# Designing a nanobody against a DUF5640 domain-containing protein

The target was a DUF5640 domain-containing protein from Bacilli, or possibly one domain of it: MSCFAFFTIFLLTACGASTQDNLQSQKWNVVATNGEAYTASFGQDTITFTFAGISMGFSYSIDGDVLTMERQDSDEGPISFNIEKNSDEYTFTAQTEDVKDQYGDLTLSEAK

The binder was a nanobody, which began as: EVQLVESGGGLVQAGGSLRLSCVASGIGANVNSAAWYRQPPGNERDWVATIFGRIEMYADSVKGRFTVSRDNAKNTLYLQMNSLEPEDTATYYCWDYLNDIWGQGTLVTVSS

This is the structural model for those sequences.
Amino acid sequence: MSCFAFFTIFLLTACGASTQDNLQSQKWNVVATNGEAYTASFGQDTITFTFAGISMGFSYSIDGDVLTMERQDSDEGPISFNIEKNSDEYTFTAQTEDVKDQYGDLTLSEAK
Amino acid sequence: EVQLVESGGGLVQAGGSLRLSCVASGIGANVNSAAWYRQPPGNERDWVATIFGRIEMYADSVKGRFTVSRDNAKNTLYLQMNSLEPEDTATYYCWDYLNDIWGQGTLVTVSS
């Protein structure tokens, strides 16, 4: 935490980066419980996944602790994950069994 | 160690069909990080198709003619090739891009 809180009765100077800001700040290694592994890069409104020598983009939004993403060039509907931060890692837990079966639960760690 | 073995290649007339298989074997083997590539005679290997979750991705030259699919119970990645053209003549490879393992390839020859 590096910022300032402002308007609390207790002295708080917290201006934390949002979850989206933190995700955007670096590339992530992703390991999925379905056995897939790849890298992810978060842009302003698009996630880019890189695998198999190619890249694929999803539009995304974060509302609270929920990430929703949708493939930009497909008729597949949106998919959603619950976000949890654990130290320097993020866990994206699939909201439905169908998403979990397809994509798994994701663990994101800093790309080294 | 994981091994990939392609099969299903052969000689076929233009307009014909073939189905290729890529079988993964060995401890921990799966096809979740496997993709199809091909190497036309005298040329470099080019990406053909991959599946990510349930998302099927194809090179422009094969869209609408080829279908990639996966049977995890059999550790097998398939490539259904329809409406074959002489330009599809190549050795077709399966690549495990997570472990950087290539199969030995299966030759497809499409005659005019």

Residues are numbered sequentially along each chain, not by an antibody scheme. All structures and binding effects here were computed rather than measured, and the predictions may be mistaken.

The site lay mostly on the target's strands. At the start, the binder's CDR2 covered a hydrophobic patch formed by target Tyr38, Phe49, Phe51, Ile54, Met56 and Phe58. CDR1 met target Asn34 and Gly35, next to the acidic Glu36, while CDR3 rested on target Ala37, Phe51 and Ala52. Each design was made from the best one so far, the baseline, and compared with it.

1. M57F, in CDR2, ranked higher than the starting nanobody and became the baseline. Like the methionine before it, the phenylalanine lay against target Phe51, Ile54 and Met56. The differences appeared nearby: binder Phe52 and Arg54 gained backbone hydrogen bonds with target Gln102, and Phe52 reached target Tyr103, although binder Ile55 left target Met56. The benefit may have come from how the whole loop settled.

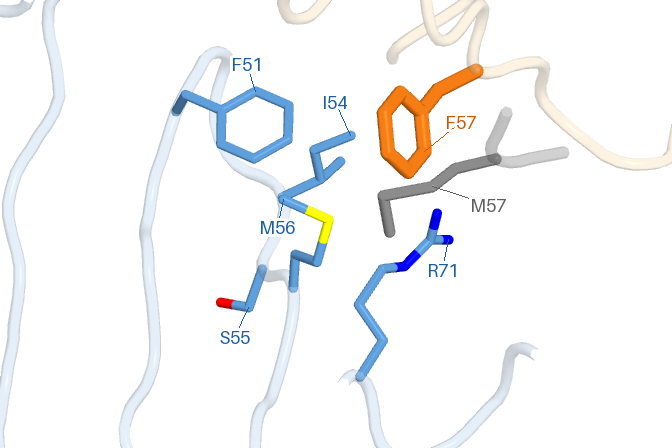
M57F, with the old side chain in gray, the new one in orange, and target residues including Phe51, Ile54 and Met56 in blue. These views use one predicted model apiece and draw its polar contacts as dashes; the text follows the consensus of the predictions, so the two can differ.

2. Y97R, in CDR3, was expected to hurt binding badly. The tyrosine had rested on target Phe51 and Ala52, and with arginine the nanobody could not be placed reliably. Losing aromatic packing was one possible cause, but there were no trustworthy new contacts to examine.

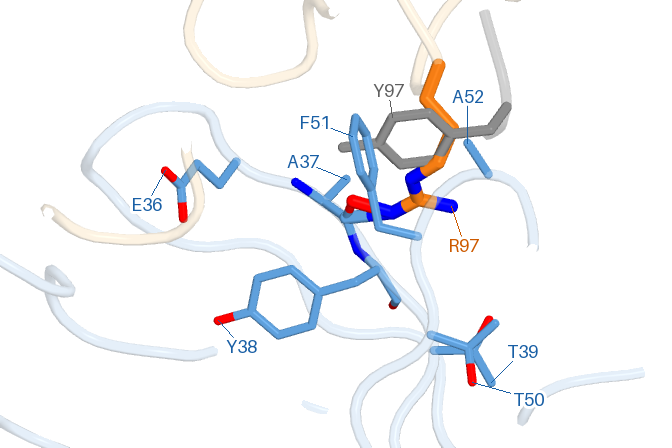
Y97R beside target Ala37, Tyr38, Phe51 and Ala52.

3. A35R/G53V changed CDR1 and CDR2 together and ranked far lower. Binder Ala35 had only grazed target Ala52, while Gly53 had made a backbone hydrogen bond to target Glu36. No dependable arrangement of the complex emerged. Both mutations enlarged small residues, so crowding was plausible, but neither could be blamed individually.

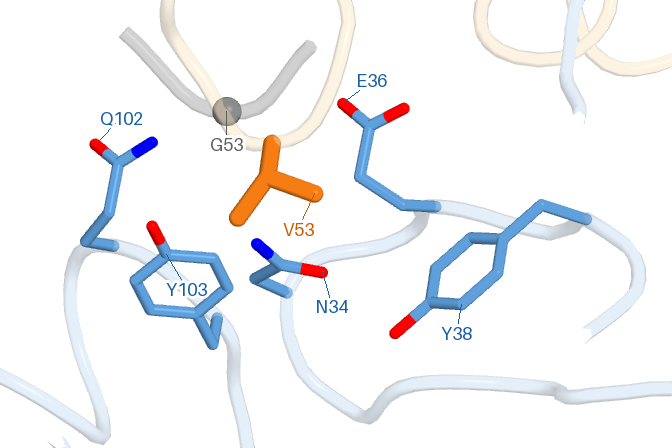
G53V laid onto the earlier design's pose, near target Glu36, Tyr38 and Tyr103.

4. Y97F also fell far below the baseline. It removed only the hydroxyl from the CDR3 ring that had contacted target Phe51 and Ala52, yet the binding orientation became uncertain. The old contacts did not explain so large an effect.

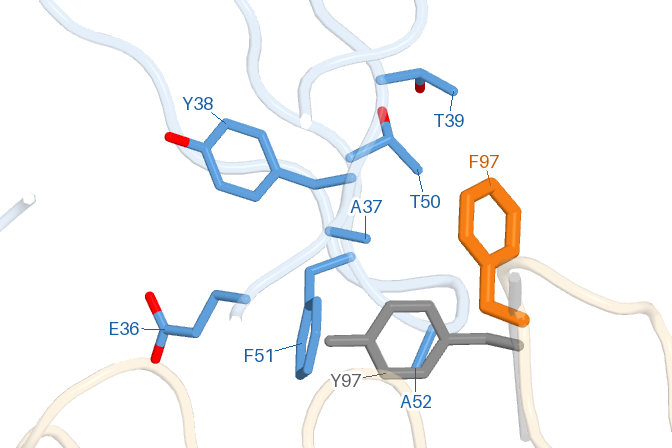
Y97F with target Tyr38, Phe51 and Ala52.

5. G53L, in CDR2, was expected to help and was carried forward. Leucine kept the backbone hydrogen bond to target Glu36 and added a side chain that reached target Tyr38, Phe49, Met56 and Phe58. Burying this nonpolar surface was a likely source of the gain. The nanobody also shifted, bringing its Ala35 onto target Phe51 and its Asn32 onto target Glu36, while its Tyr37 lost a hydrogen bond to the backbone of target Ala52.

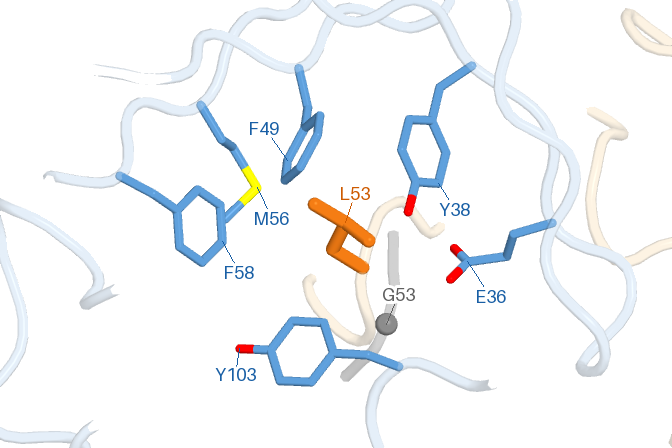
G53L, with the old binder laid onto the new pose, among target Tyr38, Phe49, Met56 and Phe58.

6. With T50D, in CDR2, the design ranked lower. Both threonine and aspartate sat against target Phe51, so the partner stayed the same while the chemistry changed. A carboxylate is costly to remove from water, and a phenyl ring probably offered little in return.

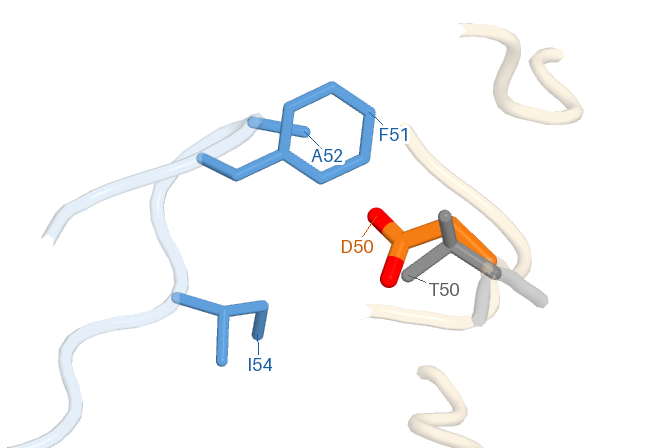
T50D near target Phe51, Ala52 and Ile54.

7. The CDR1 mutation S33H was expected to hurt considerably. Serine had lightly brushed target Gly35, Ala37 and Phe51, whereas histidine brushed only Gly35. Binder Asn32 also lost its packing against target Gly35 and Glu36, and binder Ala35 came off target Phe51. The ring seemed to unsettle its neighbors without adding useful contact.

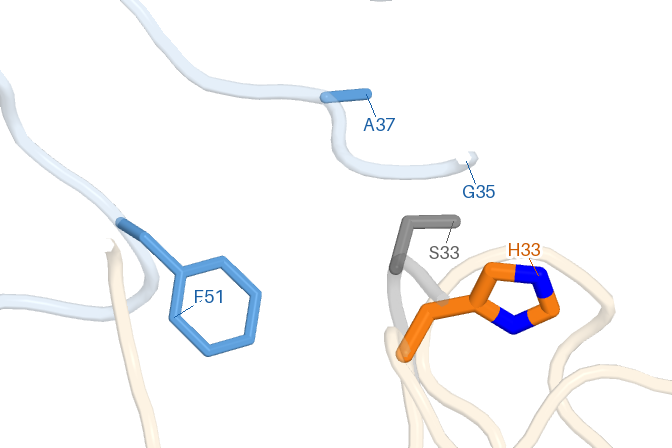
S33H facing target Gly35, Ala37 and Phe51.

8. L53E/Y97F, spanning CDR2 and CDR3, ranked far lower. Binder Glu53 gave up leucine's packing on target Tyr38, Phe49, Met56 and Phe58. It found other partners, including a hydrogen bond to target Asn34, but lay close to the like charge of target Glu36. Binder Phe97 stayed on target Tyr38 and Phe51 and exchanged Ala37 for Ala52. Lost burial and repulsion could have contributed, but Y97F had already fared badly alone, so the loss could not be assigned to the glutamate.

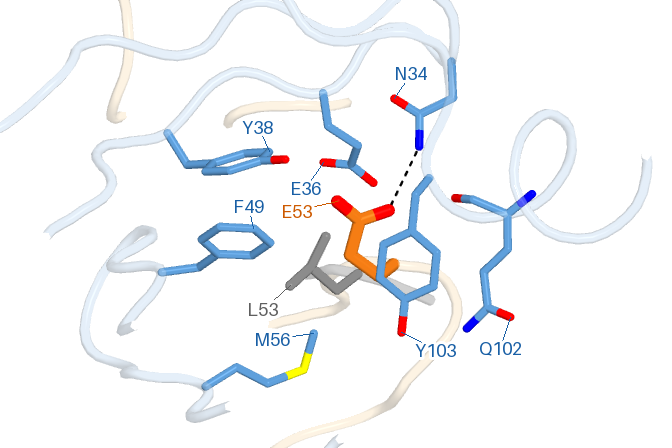
L53E among target Asn34, Glu36, Gln102 and Tyr103.

9. S33T added a methyl group in CDR1 and ranked lower. Threonine sat more firmly on target Ala37 and Phe51 than serine had. Around it, however, binder Ala35, Phe52 and Tyr97 lost contact with target Phe51, Ile54 and Ala37, respectively. The closer local fit apparently did not repay those losses.

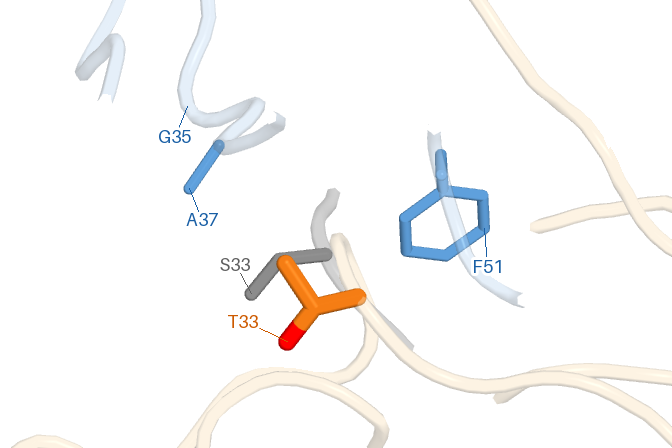
S33T beside target Gly35, Ala37 and Phe51.

10. R54F, in CDR2, was expected to hurt a great deal. Arginine had both leaned on target Gln102 and hydrogen-bonded to its backbone, and phenylalanine kept only the packing. A salt bridge from binder Arg70 to target Glu36 appeared without rescuing the design. This polar edge of the site seemed to prefer a flexible hydrogen-bond donor to a hydrophobic ring.

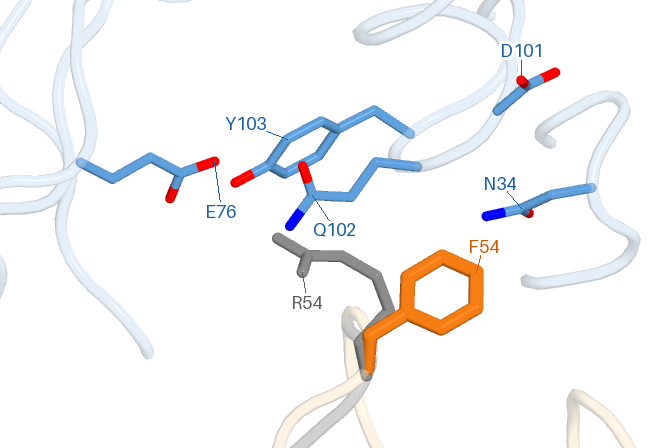
R54F with target Glu76, Asp101, Gln102 and Tyr103.

11. S33R ranked higher and became the baseline. Where serine had made only glancing contacts, arginine hydrogen-bonded to the backbone of target Gly35 and lay along Glu36 and Ala37. Binder Asn30 also reached target Gly35, and Leu53 gained a backbone hydrogen bond to target Arg71, although binder Arg54 now sat near that positive charge. The new residue's length and polar tip probably suited the exposed backbone and its acidic neighbor.

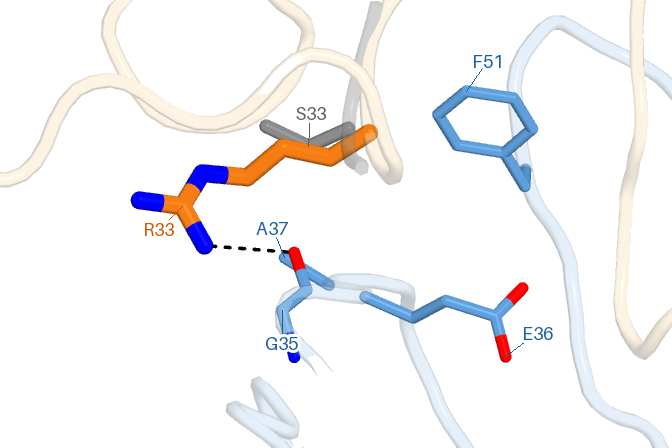
S33R alongside target Gly35, Glu36 and Ala37.

12. L53V ranked about level with the baseline, so leucine stayed. Valine kept target Met56 and Tyr103 but no longer reached Tyr38, Phe49 or Phe58. The backbone hydrogen bond to target Glu36 survived, and the other switched from Arg71 to Gln102. New hydrogen bonds from binder Asn30 and Tyr37 to the target's backbone may have offset the reduced packing.

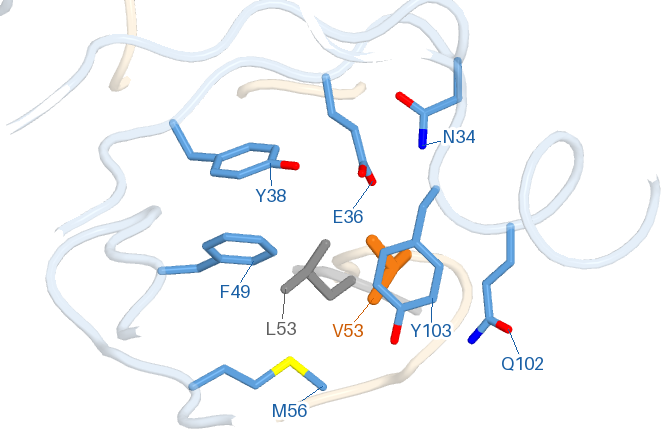
L53V among target Glu36, Tyr38, Phe49, Met56 and Tyr103.

13. N30S/N32A, both in CDR1, left the ranking essentially unchanged and was not kept. Binder Ser30 only skimmed target Gly35, where asparagine had made fuller contact. Ala32 lost the hydrogen bond to the backbone of target Asn34 but still touched Gly35 and Glu36. Either the asparagines contributed little, or other changes compensated, such as a new hydrogen bond from binder Arg54 to target Tyr103.

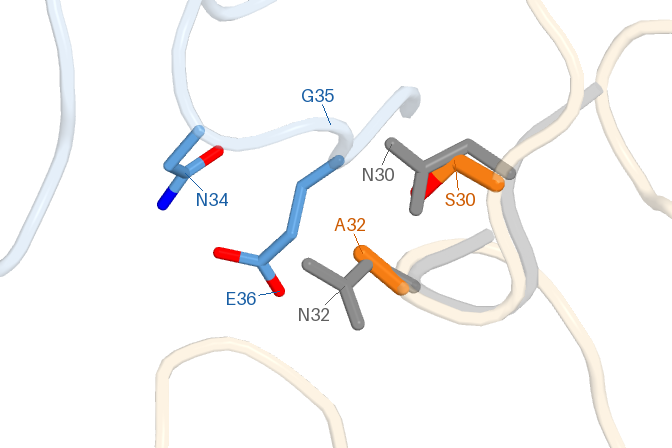
N30S/N32A near target Asn34, Gly35 and Glu36.

14. R33F was expected to hurt severely. Arginine had bonded to the backbone of target Gly35 and rested on Glu36 and Ala37, but the phenylalanine design yielded no reliable placement. Its rigid side chain could not donate that hydrogen bond, which was one plausible cause.

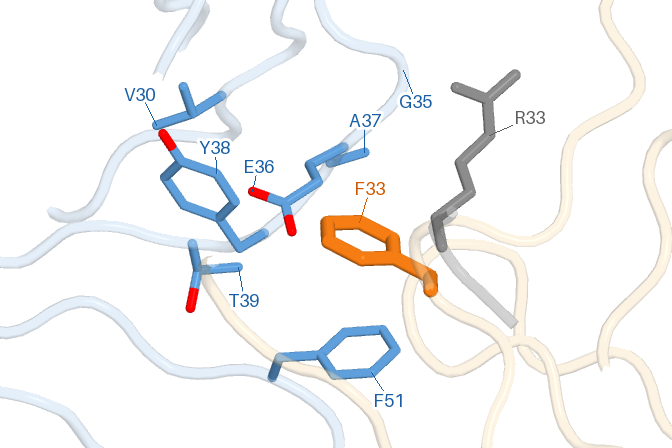
R33F with target Gly35, Glu36, Ala37 and Phe51.

15. R33Q kept the position polar and ranked far lower. Glutamine lay on target Phe51, giving up arginine's contacts with Gly35, Glu36 and Ala37. Binder Phe52 also left target Ile54, and Leu53 lost its backbone bond to target Arg71. Being able to donate a hydrogen bond was apparently insufficient without arginine's reach or charge.

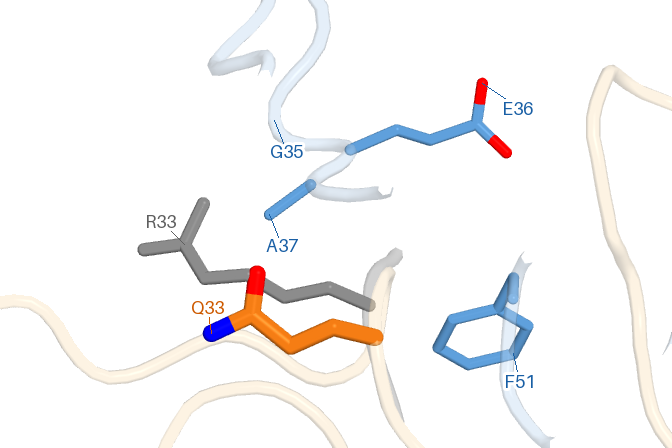
R33Q beside target Gly35, Glu36, Ala37 and Phe51.

16. I55V/Y97R, in CDR2 and CDR3, was expected to help, and both mutations were kept. Binder Val55 made only faint contact with target Met56 and Arg71, where isoleucine had packed. Arg97 preserved the tyrosine's contacts with target Ala37, Tyr38 and Phe51 and added a hydrogen bond to target Asn29. Y97R alone had ranked far lower in design 2, before the binder acquired Leu53 and Arg33 and shifted its pose. That new setting, the accompanying valine, or both may have made the difference, so the credit belonged to the pair.

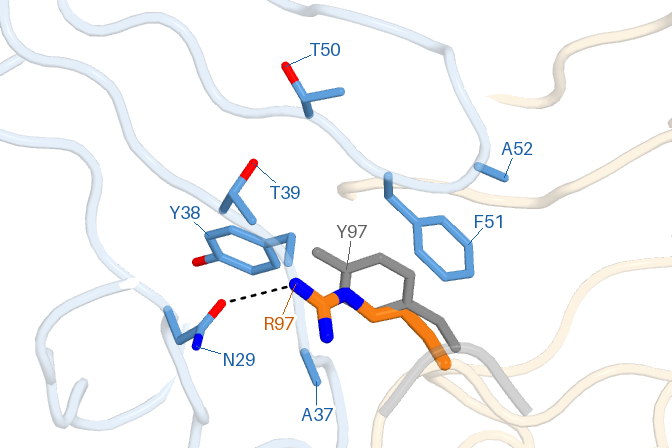
Y97R among target Asn29, Ala37, Tyr38 and Phe51.

17. F57V, in CDR2, was expected neither to help nor to hurt appreciably, and the baseline stood. Phenylalanine had covered target Ile54 and Met56, while valine reached only Ile54. Binder Val55 took up contact with target Met56, perhaps compensating, and binder Arg54 lost a hydrogen bond to target Gln102. In this setting, the ring appeared dispensable.

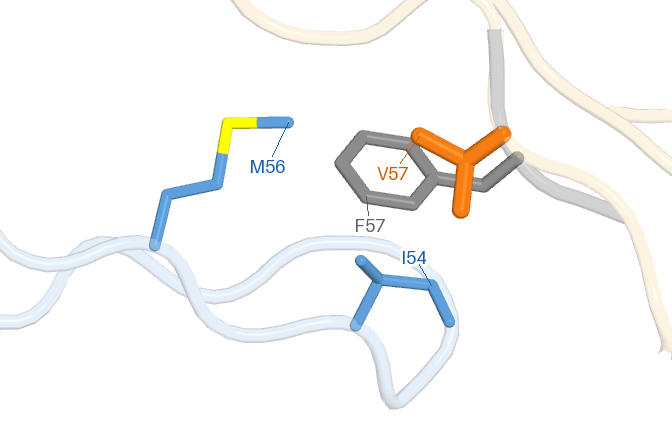
F57V next to target Ile54 and Met56.

The best overall was design 16, which carried S33R/G53L/I55V/M57F/Y97R and ranked far higher than the start, with a confidently predicted interface. Its sequence was: EVQLVESGGGLVQAGGSLRLSCVASGIGANVNRAAWYRQPPGNERDWVATIFLRVEFYADSVKGRFTVSRDNAKNTLYLQMNSLEPEDTATYYCWDRLNDIWGQGTLVTVSS

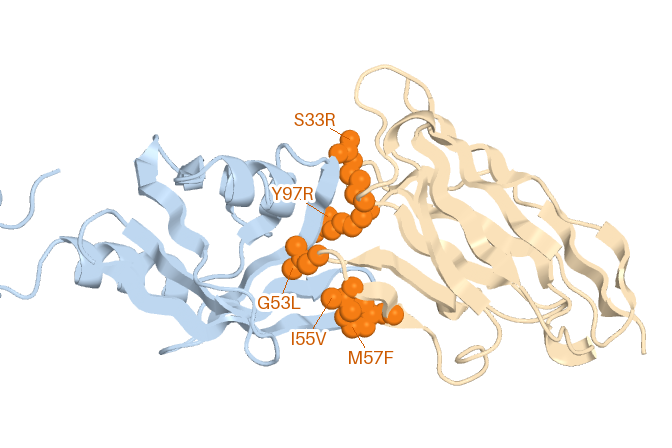
The final complex, with the target in pale blue, the binder in pale orange, and the side chains that differ from the start as orange spheres.

For this target, the predictions favored a hydrophobic center with long, polar side chains around it. Binder Phe52 and Leu53 covered the patch around target Tyr38, Phe49 and Met56, while binder Trp47 and Phe57 met target Ile54. Nonpolar residues of different sizes served at binder positions 53 and 57, where valine ranked about as well as leucine and phenylalanine. Against target Phe51, binder position 50 did better with threonine than with aspartate.

Around that center, the predictions favored binder Arg33 for the backbone of target Gly35, and binder Arg54 for target Gln102 and, in the final design, a salt bridge with target Glu76. Binder Arg97, reaching target Asn29, was favored only in the later setting and together with Val55. The choices they argued against in the binder were histidine, threonine, phenylalanine or glutamine at 33, phenylalanine at 54 or 97, and an acid at 50. Glutamate at 53 and arginine at 35 remained suspect, although neither was tested alone.